Interviewer: The target is a flagellar protein from Heliorestis convoluta: MNVKNCASCHTLFFNPIRSQILCPQCKEDEEINLGKVHTFLNNHQDASLLDVVMETGISESQIRRYIEEGRIDTTSFTGLELNCQICGLPIKTGNRCSRCSDELKKEFQIAYLNLSRKDSNNKL

The starting minibinder is: SDELYEFFKRQVDFNYDRDKYIISELAQDDEPLDEEIYEEAREYMADKFGLDEIPMSEEEAREVVEMFVRLVREKRRQQ

Modelled complex:
Amino acid sequence: MNVKNCASCHTLFFNPIRSQILCPQCKEDEEINLGKVHTFLNNHQDASLLDVVMETGISESQIRRYIEEGRIDTTSFTGLELNCQICGLPIKTGNRCSRCSDELKKEFQIAYLNLSRKDSNNKL
Amino acid sequence: SDELYEFFKRQVDFNYDRDKYIISELAQDDEPLDEEIYEEAREYMADKFGLDEIPMSEEEAREVVEMFVRLVREKRRQQ
Repeated sequence: MNVKNCASCHTLFFNPIRSQILCPQCKEDEEINLGKVHTFLNNHQDASLLDVVMETGISESQIRRYIEEGRIDTTSFTGLELNCQICGLPIKTGNRCSRCSDELKKEFQIAYLNLSRKDSNNKL
Repeated sequence: SDELYEFFKRQVDFNYDRDKYIISELAQDDEPLDEEIYEEAREYMADKFGLDEIPMSEEEAREVVEMFVRLVREKRRQQ
């Protein structure tokens, strides 16, 4: 028996389908939001991601998720192309290109290892 | 000085408005840290920083995640 918290509203719900992360209400709201986005884009085919956010009130992260899931046809709406948050180069998915992601992970690893070495030094 | 603390502070400052919805949900004022928020933070840090690519105990991982969440909460209070 799978009881889960909704990823959006955090309300507990019975989840009979493993891939279902949203409660029924939030799932319905998602379809309404997609409809708003498609309606706006059909009238503004060159709109940017920011334009969609400003008009629909739907968050940038939610719209990026719609694009990543293929729920929005980006071949028709080229203004929605994704760009790396760090360097600005075009990317197909996510928020960062592979190079910037690898550099960020390396920087974290170095910072963690330096802290770990200091903390373990001479505890006697 | 604390290199990890300073790294996270820079990352929170950079990402706060770029990952706004995920970051704001991580900043809920629960004490102790809500397990659902902890898992979301851990997943975010695994994706962004490669947290799961570094061998560390579960206790160490929790401490690292809690440090990040504390800095997120500090950033929210400044808004």

Designer: All structures and outcomes here come from comparing computer predictions, not from measurements.

Interviewer: What does G50D+V64L do to the binder?

Designer: Predicted affinity falls relative to the start, our reference. The binder's loop residue Gly50 only grazes the target, while Val64 in helix 3 rests on target Phe108 and Tyr112. Leucine may crowd those rings, but the mutant has no reliable placement to inspect.

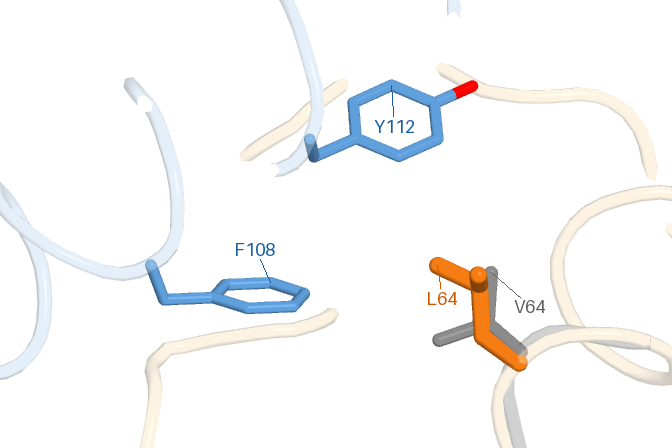
V64L overlaid on the reference pose near target Phe108 and Tyr112, with the old side chain gray, the new orange and target residues blue. The close-ups each come from a single predicted structure, whose polar contacts are dashed; the discussion ignores those that don't recur across predictions.

Interviewer: And D2F+F49I+E53M+M56R?

Designer: It scores far below the reference and cannot be placed confidently. The swaps replace binder Phe49 against target Leu104 and Phe108, Glu53 paired with target Lys105, and Met56 against target Tyr112. Any of these losses could matter.

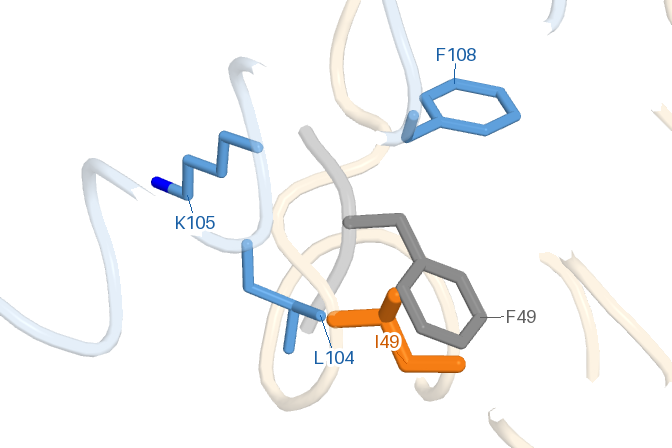
F49I overlaid near target Leu104, Lys105 and Phe108.

Interviewer: How about F8V+Y21L, in helix 1?

Designer: That underperforms in silico, with an uncertain pose. Binder Phe8 originally meets target Phe108, whereas Tyr21 has no steady partner. Valine may be too short to reach, though the swaps aren't separated.

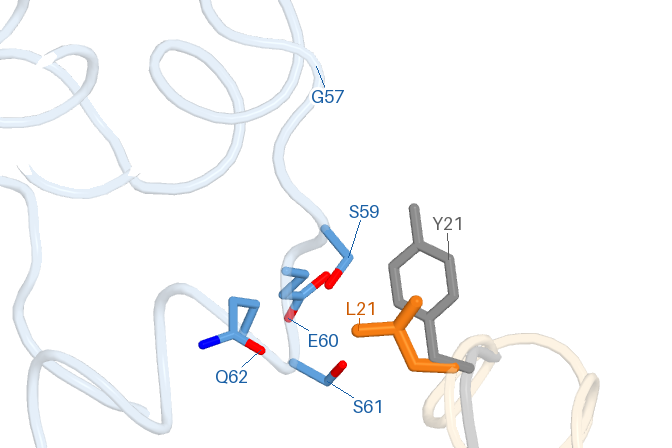
Y21L overlaid near target Ser59, Glu60 and Ser61.

Interviewer: What happens with F7P+Q11S?

Designer: Predicted affinity falls sharply, and no clear pose emerges. Binder Phe7 covers target Leu104, Glu107, Phe108 and Ala111, while Gln11 just brushes that patch. Proline removes the aromatic ring and probably distorts helix 1.

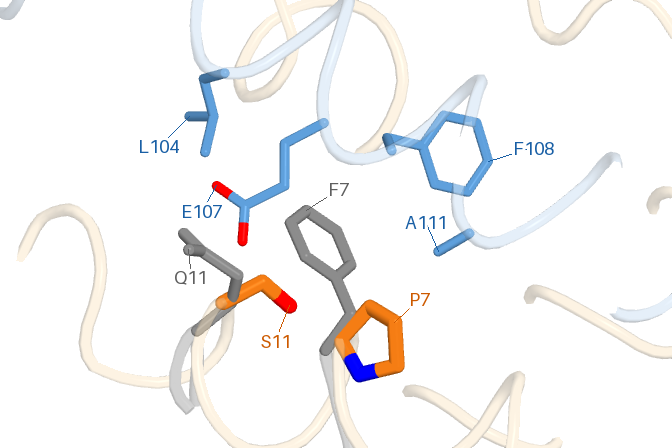
F7P+Q11S overlaid near target Leu104, Glu107, Phe108 and Ala111.

Interviewer: And S1A+E36D+L51I+V64A?

Designer: It is predicted to bind worse. In a shifted pose, binder Asp36 gains a salt bridge to target Arg18, and Ile51 still reaches target Phe108. However, binder Ala64 loses valine's aromatic partners and Asp19 loses its hydrogen bond to target Gln85, which may outweigh the gains.

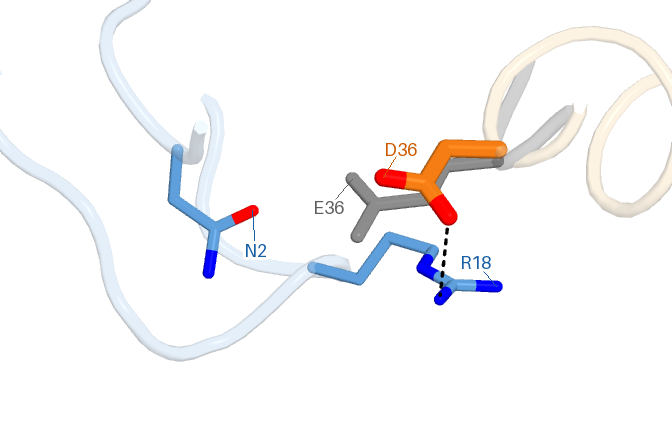
E36D near target Asn2 and Arg18, with the old binder overlaid on the new pose.

Interviewer: What about F7W+D47A?

Designer: This mutant scores far below the reference, without a dependable pose. It enlarges the binder's ring at position 7 and removes the salt bridge from Asp47, in helix 2, to target Arg96. This pair alone can't tell us which matters.

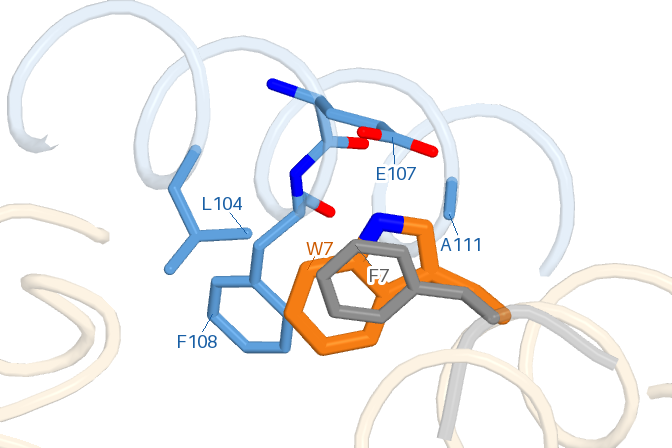
F7W overlaid near target Leu104, Glu107, Phe108 and Ala111.

Interviewer: How does the charge reversal K48E fare?

Designer: Predicted affinity is about unchanged. Binder Lys48 hydrogen-bonds to target Gln85 but sits beside the similarly positive target Arg96. Glutamate forms a salt bridge with that arginine and a hydrogen bond to target Asn95. The pose shifts and the bonds to target Gln85 disappear, perhaps cancelling the benefit. The swap isn't kept.

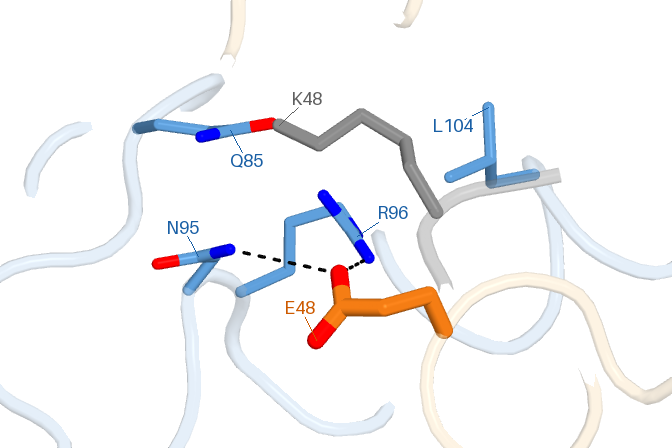
K48E with target Gln85, Asn95, Arg96 and Leu104.

Interviewer: And F7W by itself?

Designer: It scores about level with the reference, which stays. Tryptophan covers the same patch as phenylalanine and adds a hydrogen bond to target Glu107 as the pose shifts. That points to D47A, and its lost salt bridge, as the likely problem in the earlier pair.

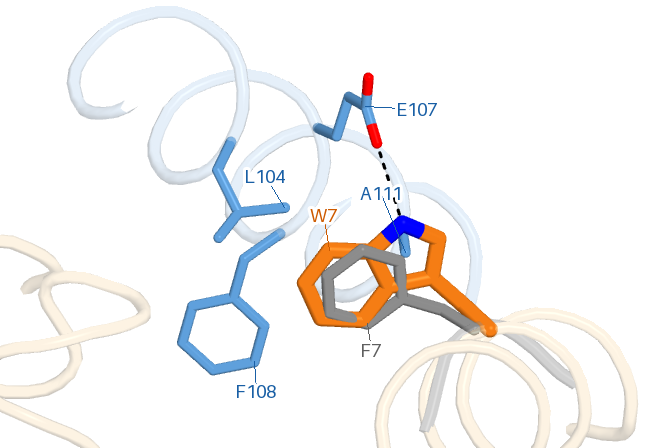
F7W with target Leu104, Glu107, Phe108 and Ala111, the old binder overlaid on the new pose.

Interviewer: What does K48W+F49E do?

Designer: It underperforms badly in silico, leaving the pose unresolved. Replacing binder Phe49 with glutamate puts a charge where a ring lay against target Leu104 and Phe108. That probably suits this oily surface poorly, although the bulky tryptophan next door may contribute.

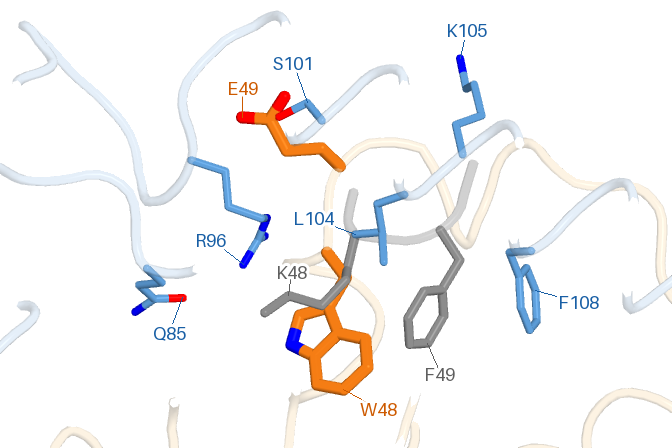
K48W+F49E with target Gln85, Arg96, Leu104 and Phe108.

Interviewer: And F7T+Y21P+D47T+K48S?

Designer: It is predicted to bind far worse, again without a trustworthy placement. The binder gives up its Phe7 ring, its Asp47 bridge to target Arg96 and its Lys48 bond to target Gln85. Proline may also disrupt helix 1.

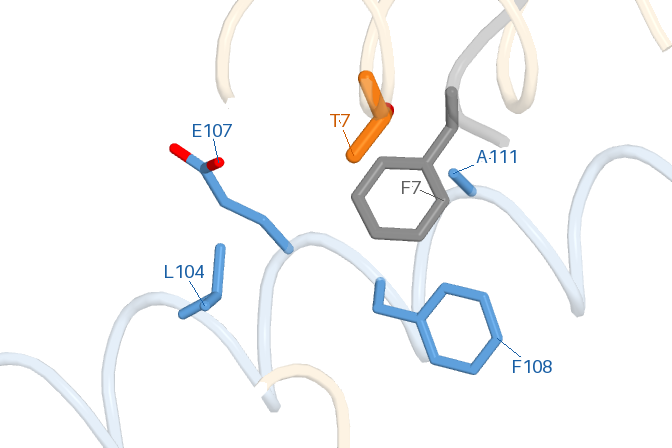
F7T with target Leu104, Glu107, Phe108 and Ala111.

Interviewer: What about R18E, in the binder's helix 1?

Designer: Predicted affinity rises, and this becomes the reference. The old arginine leans on target Gln85, whereas glutamate hydrogen-bonds to target Asn95 and forms a salt bridge with target Arg96, plausibly a better charge match. The pose shifts too, bringing binder Tyr21 onto target Ile21 and Arg65.

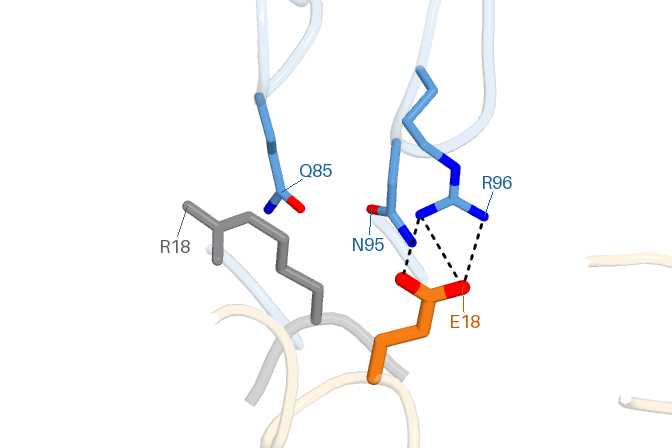
R18E with target Gln85, Asn95 and Arg96, the old binder overlaid on the new pose.

Interviewer: How does F7I+Q11E+S24H+E25R compare?

Designer: It outperforms the reference in silico, so all four swaps carry forward. Binder Glu11 stays on target Leu104 and takes over the bridge to target Arg96 from binder Glu18. Where serine touched target Ile21, binder His24 also reaches target Ala7 and hydrogen-bonds to the backbone of target Asn5.

Binder Arg25 gains a bond to the backbone of target Arg18, despite nearby positive charges, while the smaller Ile7 keeps only target Glu107. The new polar contacts may drive the gain, but no swap can be credited alone.

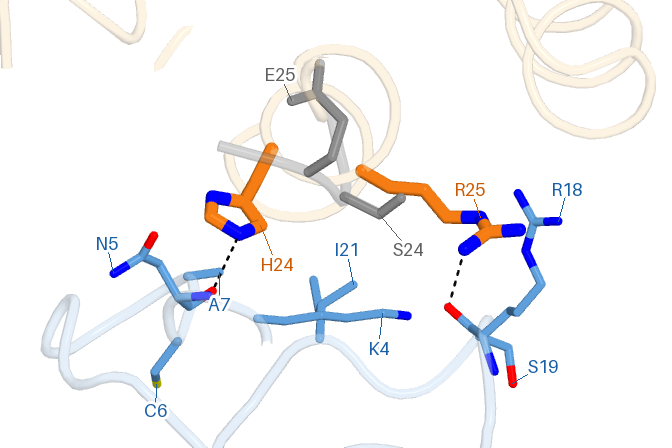
S24H+E25R with target Lys4, Asn5, Ala7, Arg18 and Ile21.

Interviewer: And L26I+I37T?

Designer: It is predicted to bind better and becomes the reference. Binder Ile37 in helix 2 merely skims target Arg18, but threonine, with its hydroxyl, hydrogen-bonds to it, and binder Glu40 adds a salt bridge. Binder Ile26 makes only glancing contact, and Arg25 loses its backbone bond. Polar surroundings probably suit the target's arginine, though neither swap is isolated.

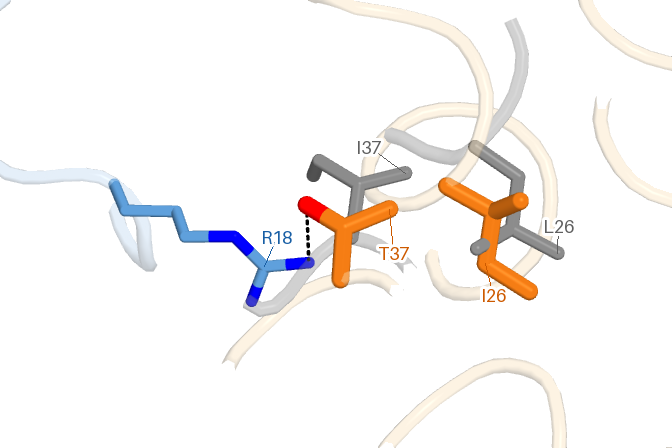
L26I+I37T with target Arg18.

Interviewer: What comes of F14E+Q28D+G50Q+V64E?

Designer: Predicted affinity falls steeply, and the pose becomes uncertain. Binder Phe14 nestles among target Gln85, Ile86, Asn95 and Arg96, and binder Val64 lies on target Phe108 and Tyr112. Charging both hydrophobic positions is probably costly. Shortening binder Gln28 may also break its bond to the backbone of target Arg18.

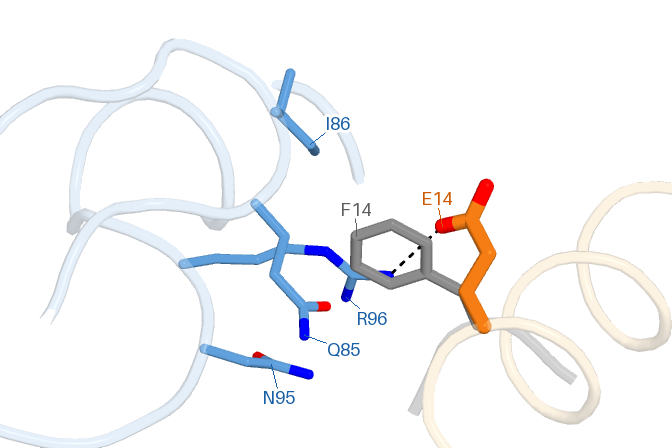
F14E with target Gln85, Ile86, Asn95 and Arg96.

Interviewer: And the loop swap I54H?

Designer: It scores below the reference. Binder Ile54 fits against target Phe108, Gln109 and Tyr112, while histidine retains only the glutamine. The two aromatic rings seem to prefer a hydrophobic neighbor to a polar one.

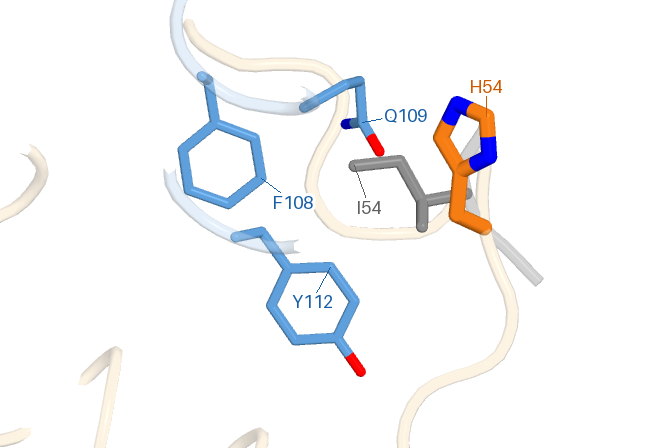
I54H with target Phe108, Gln109 and Tyr112.

Interviewer: What about H24P?

Designer: The mutant is predicted to bind worse. Proline loses histidine's bond to the backbone of target Asn5 and its contact with target Ile21, and hardly reaches target Ala7. It cannot donate a hydrogen bond and may bend helix 1, where other contacts also slip.

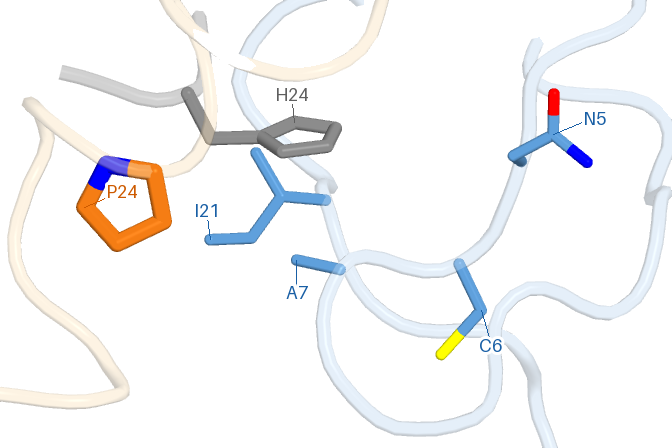
H24P with target Asn5, Cys6, Ala7 and Ile21.

Interviewer: How does E11H do?

Designer: It scores far below the reference. Histidine still touches target Leu104 but loses the salt bridge to target Arg96, and binder Phe14 leaves target Gln85 and Ile86. Binder Glu18 resumes pairing with the arginine, so the acid's exact position appears to matter.

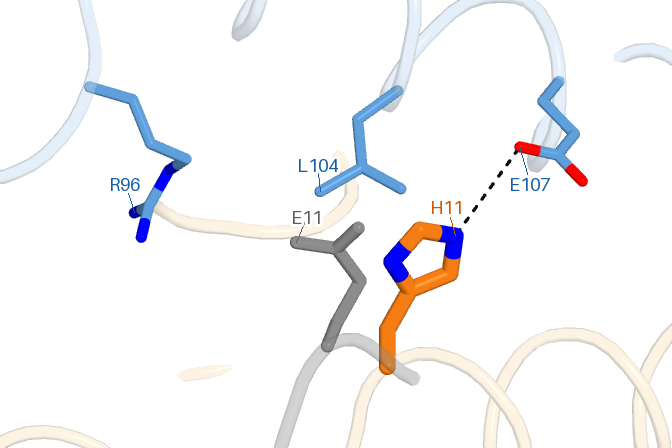
E11H with target Arg96, Leu104 and Glu107.

Interviewer: And Y21Q+E53P?

Designer: Predicted affinity falls. Binder Tyr21 by now spans target Ala7, Ile21, Leu22 and Arg65, with hydrogen bonds to target Glu30 and Arg65. Glutamine keeps only target Ile21. Binder Pro53 also forfeits the salt bridge to target Lys105, so either swap could be responsible.

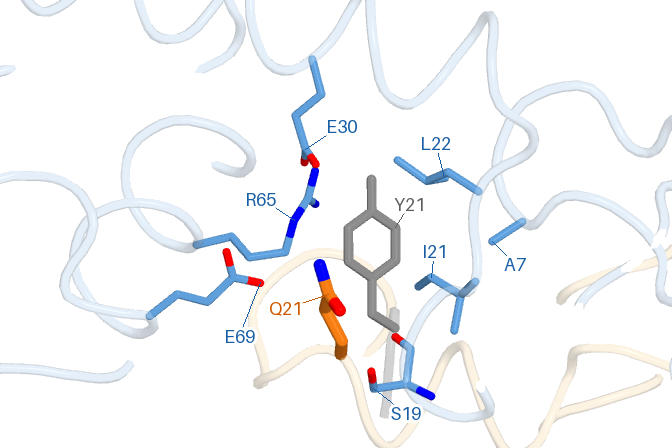
Y21Q with target Ala7, Ile21, Leu22, Glu30 and Arg65.

Interviewer: What does F8M do?

Designer: It scores above the reference and is kept. Methionine touches target Phe108 as phenylalanine did, and binder Ile7 now reaches that ring too. A long, flexible chain may fit more easily, but binder Glu3, Phe49 and Leu51 lose contacts, so the structure doesn't clearly explain the gain.

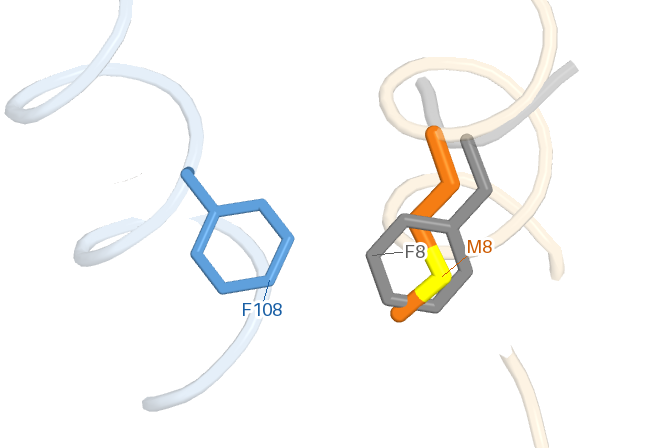
F8M with target Phe108.

Interviewer: Which design comes out best overall?

Designer: That mutant, which carries F7I+F8M+Q11E+R18E+S24H+E25R+L26I+I37T. It has a confidently modelled interface and is predicted to bind far better than the start. Its sequence is: SDELYEIMKREVDFNYDEDKYIIHRIAQDDEPLDEETYEEAREYMADKFGLDEIPMSEEEAREVVEMFVRLVREKRRQQ

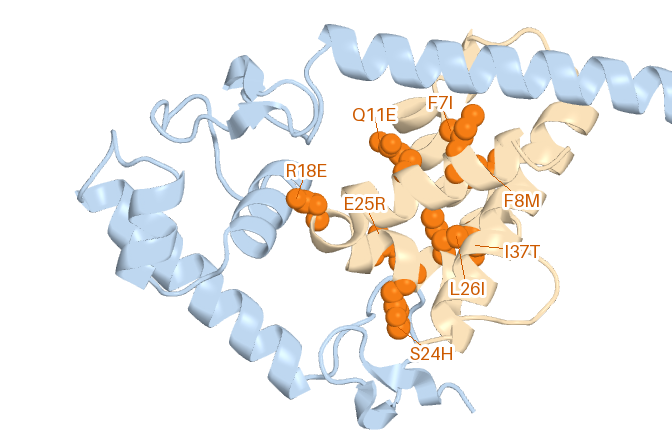
The final complex, with the target pale blue, the binder pale orange and side chains that differ from the start as orange spheres.

Interviewer: So what does this target want from a binder?

Designer: The predictions favor hydrophobic cover for target Phe108 and Tyr112, supplied by binder Leu4, Ile7, Met8, Phe49, Ile54, Met56 and Val64. Further along the binder's helix 1, they favor aromatic rings at 14 and 21 and a hydrogen-bonding side chain at 24.

They also favor acidic and polar partners for the target's arginines. Binder Glu11 pairs with target Arg96, binder Glu18 with target Arg64 and Asn95, and binder Glu36, Thr37 and Glu40 with target Arg18.

They argue against losing the acid at binder position 11, putting histidine at 54 or placing proline in helix 1. Less directly, since the evidence comes from combined swaps, they disfavor removing binder Asp47 or putting charges at 14, 49 and 64.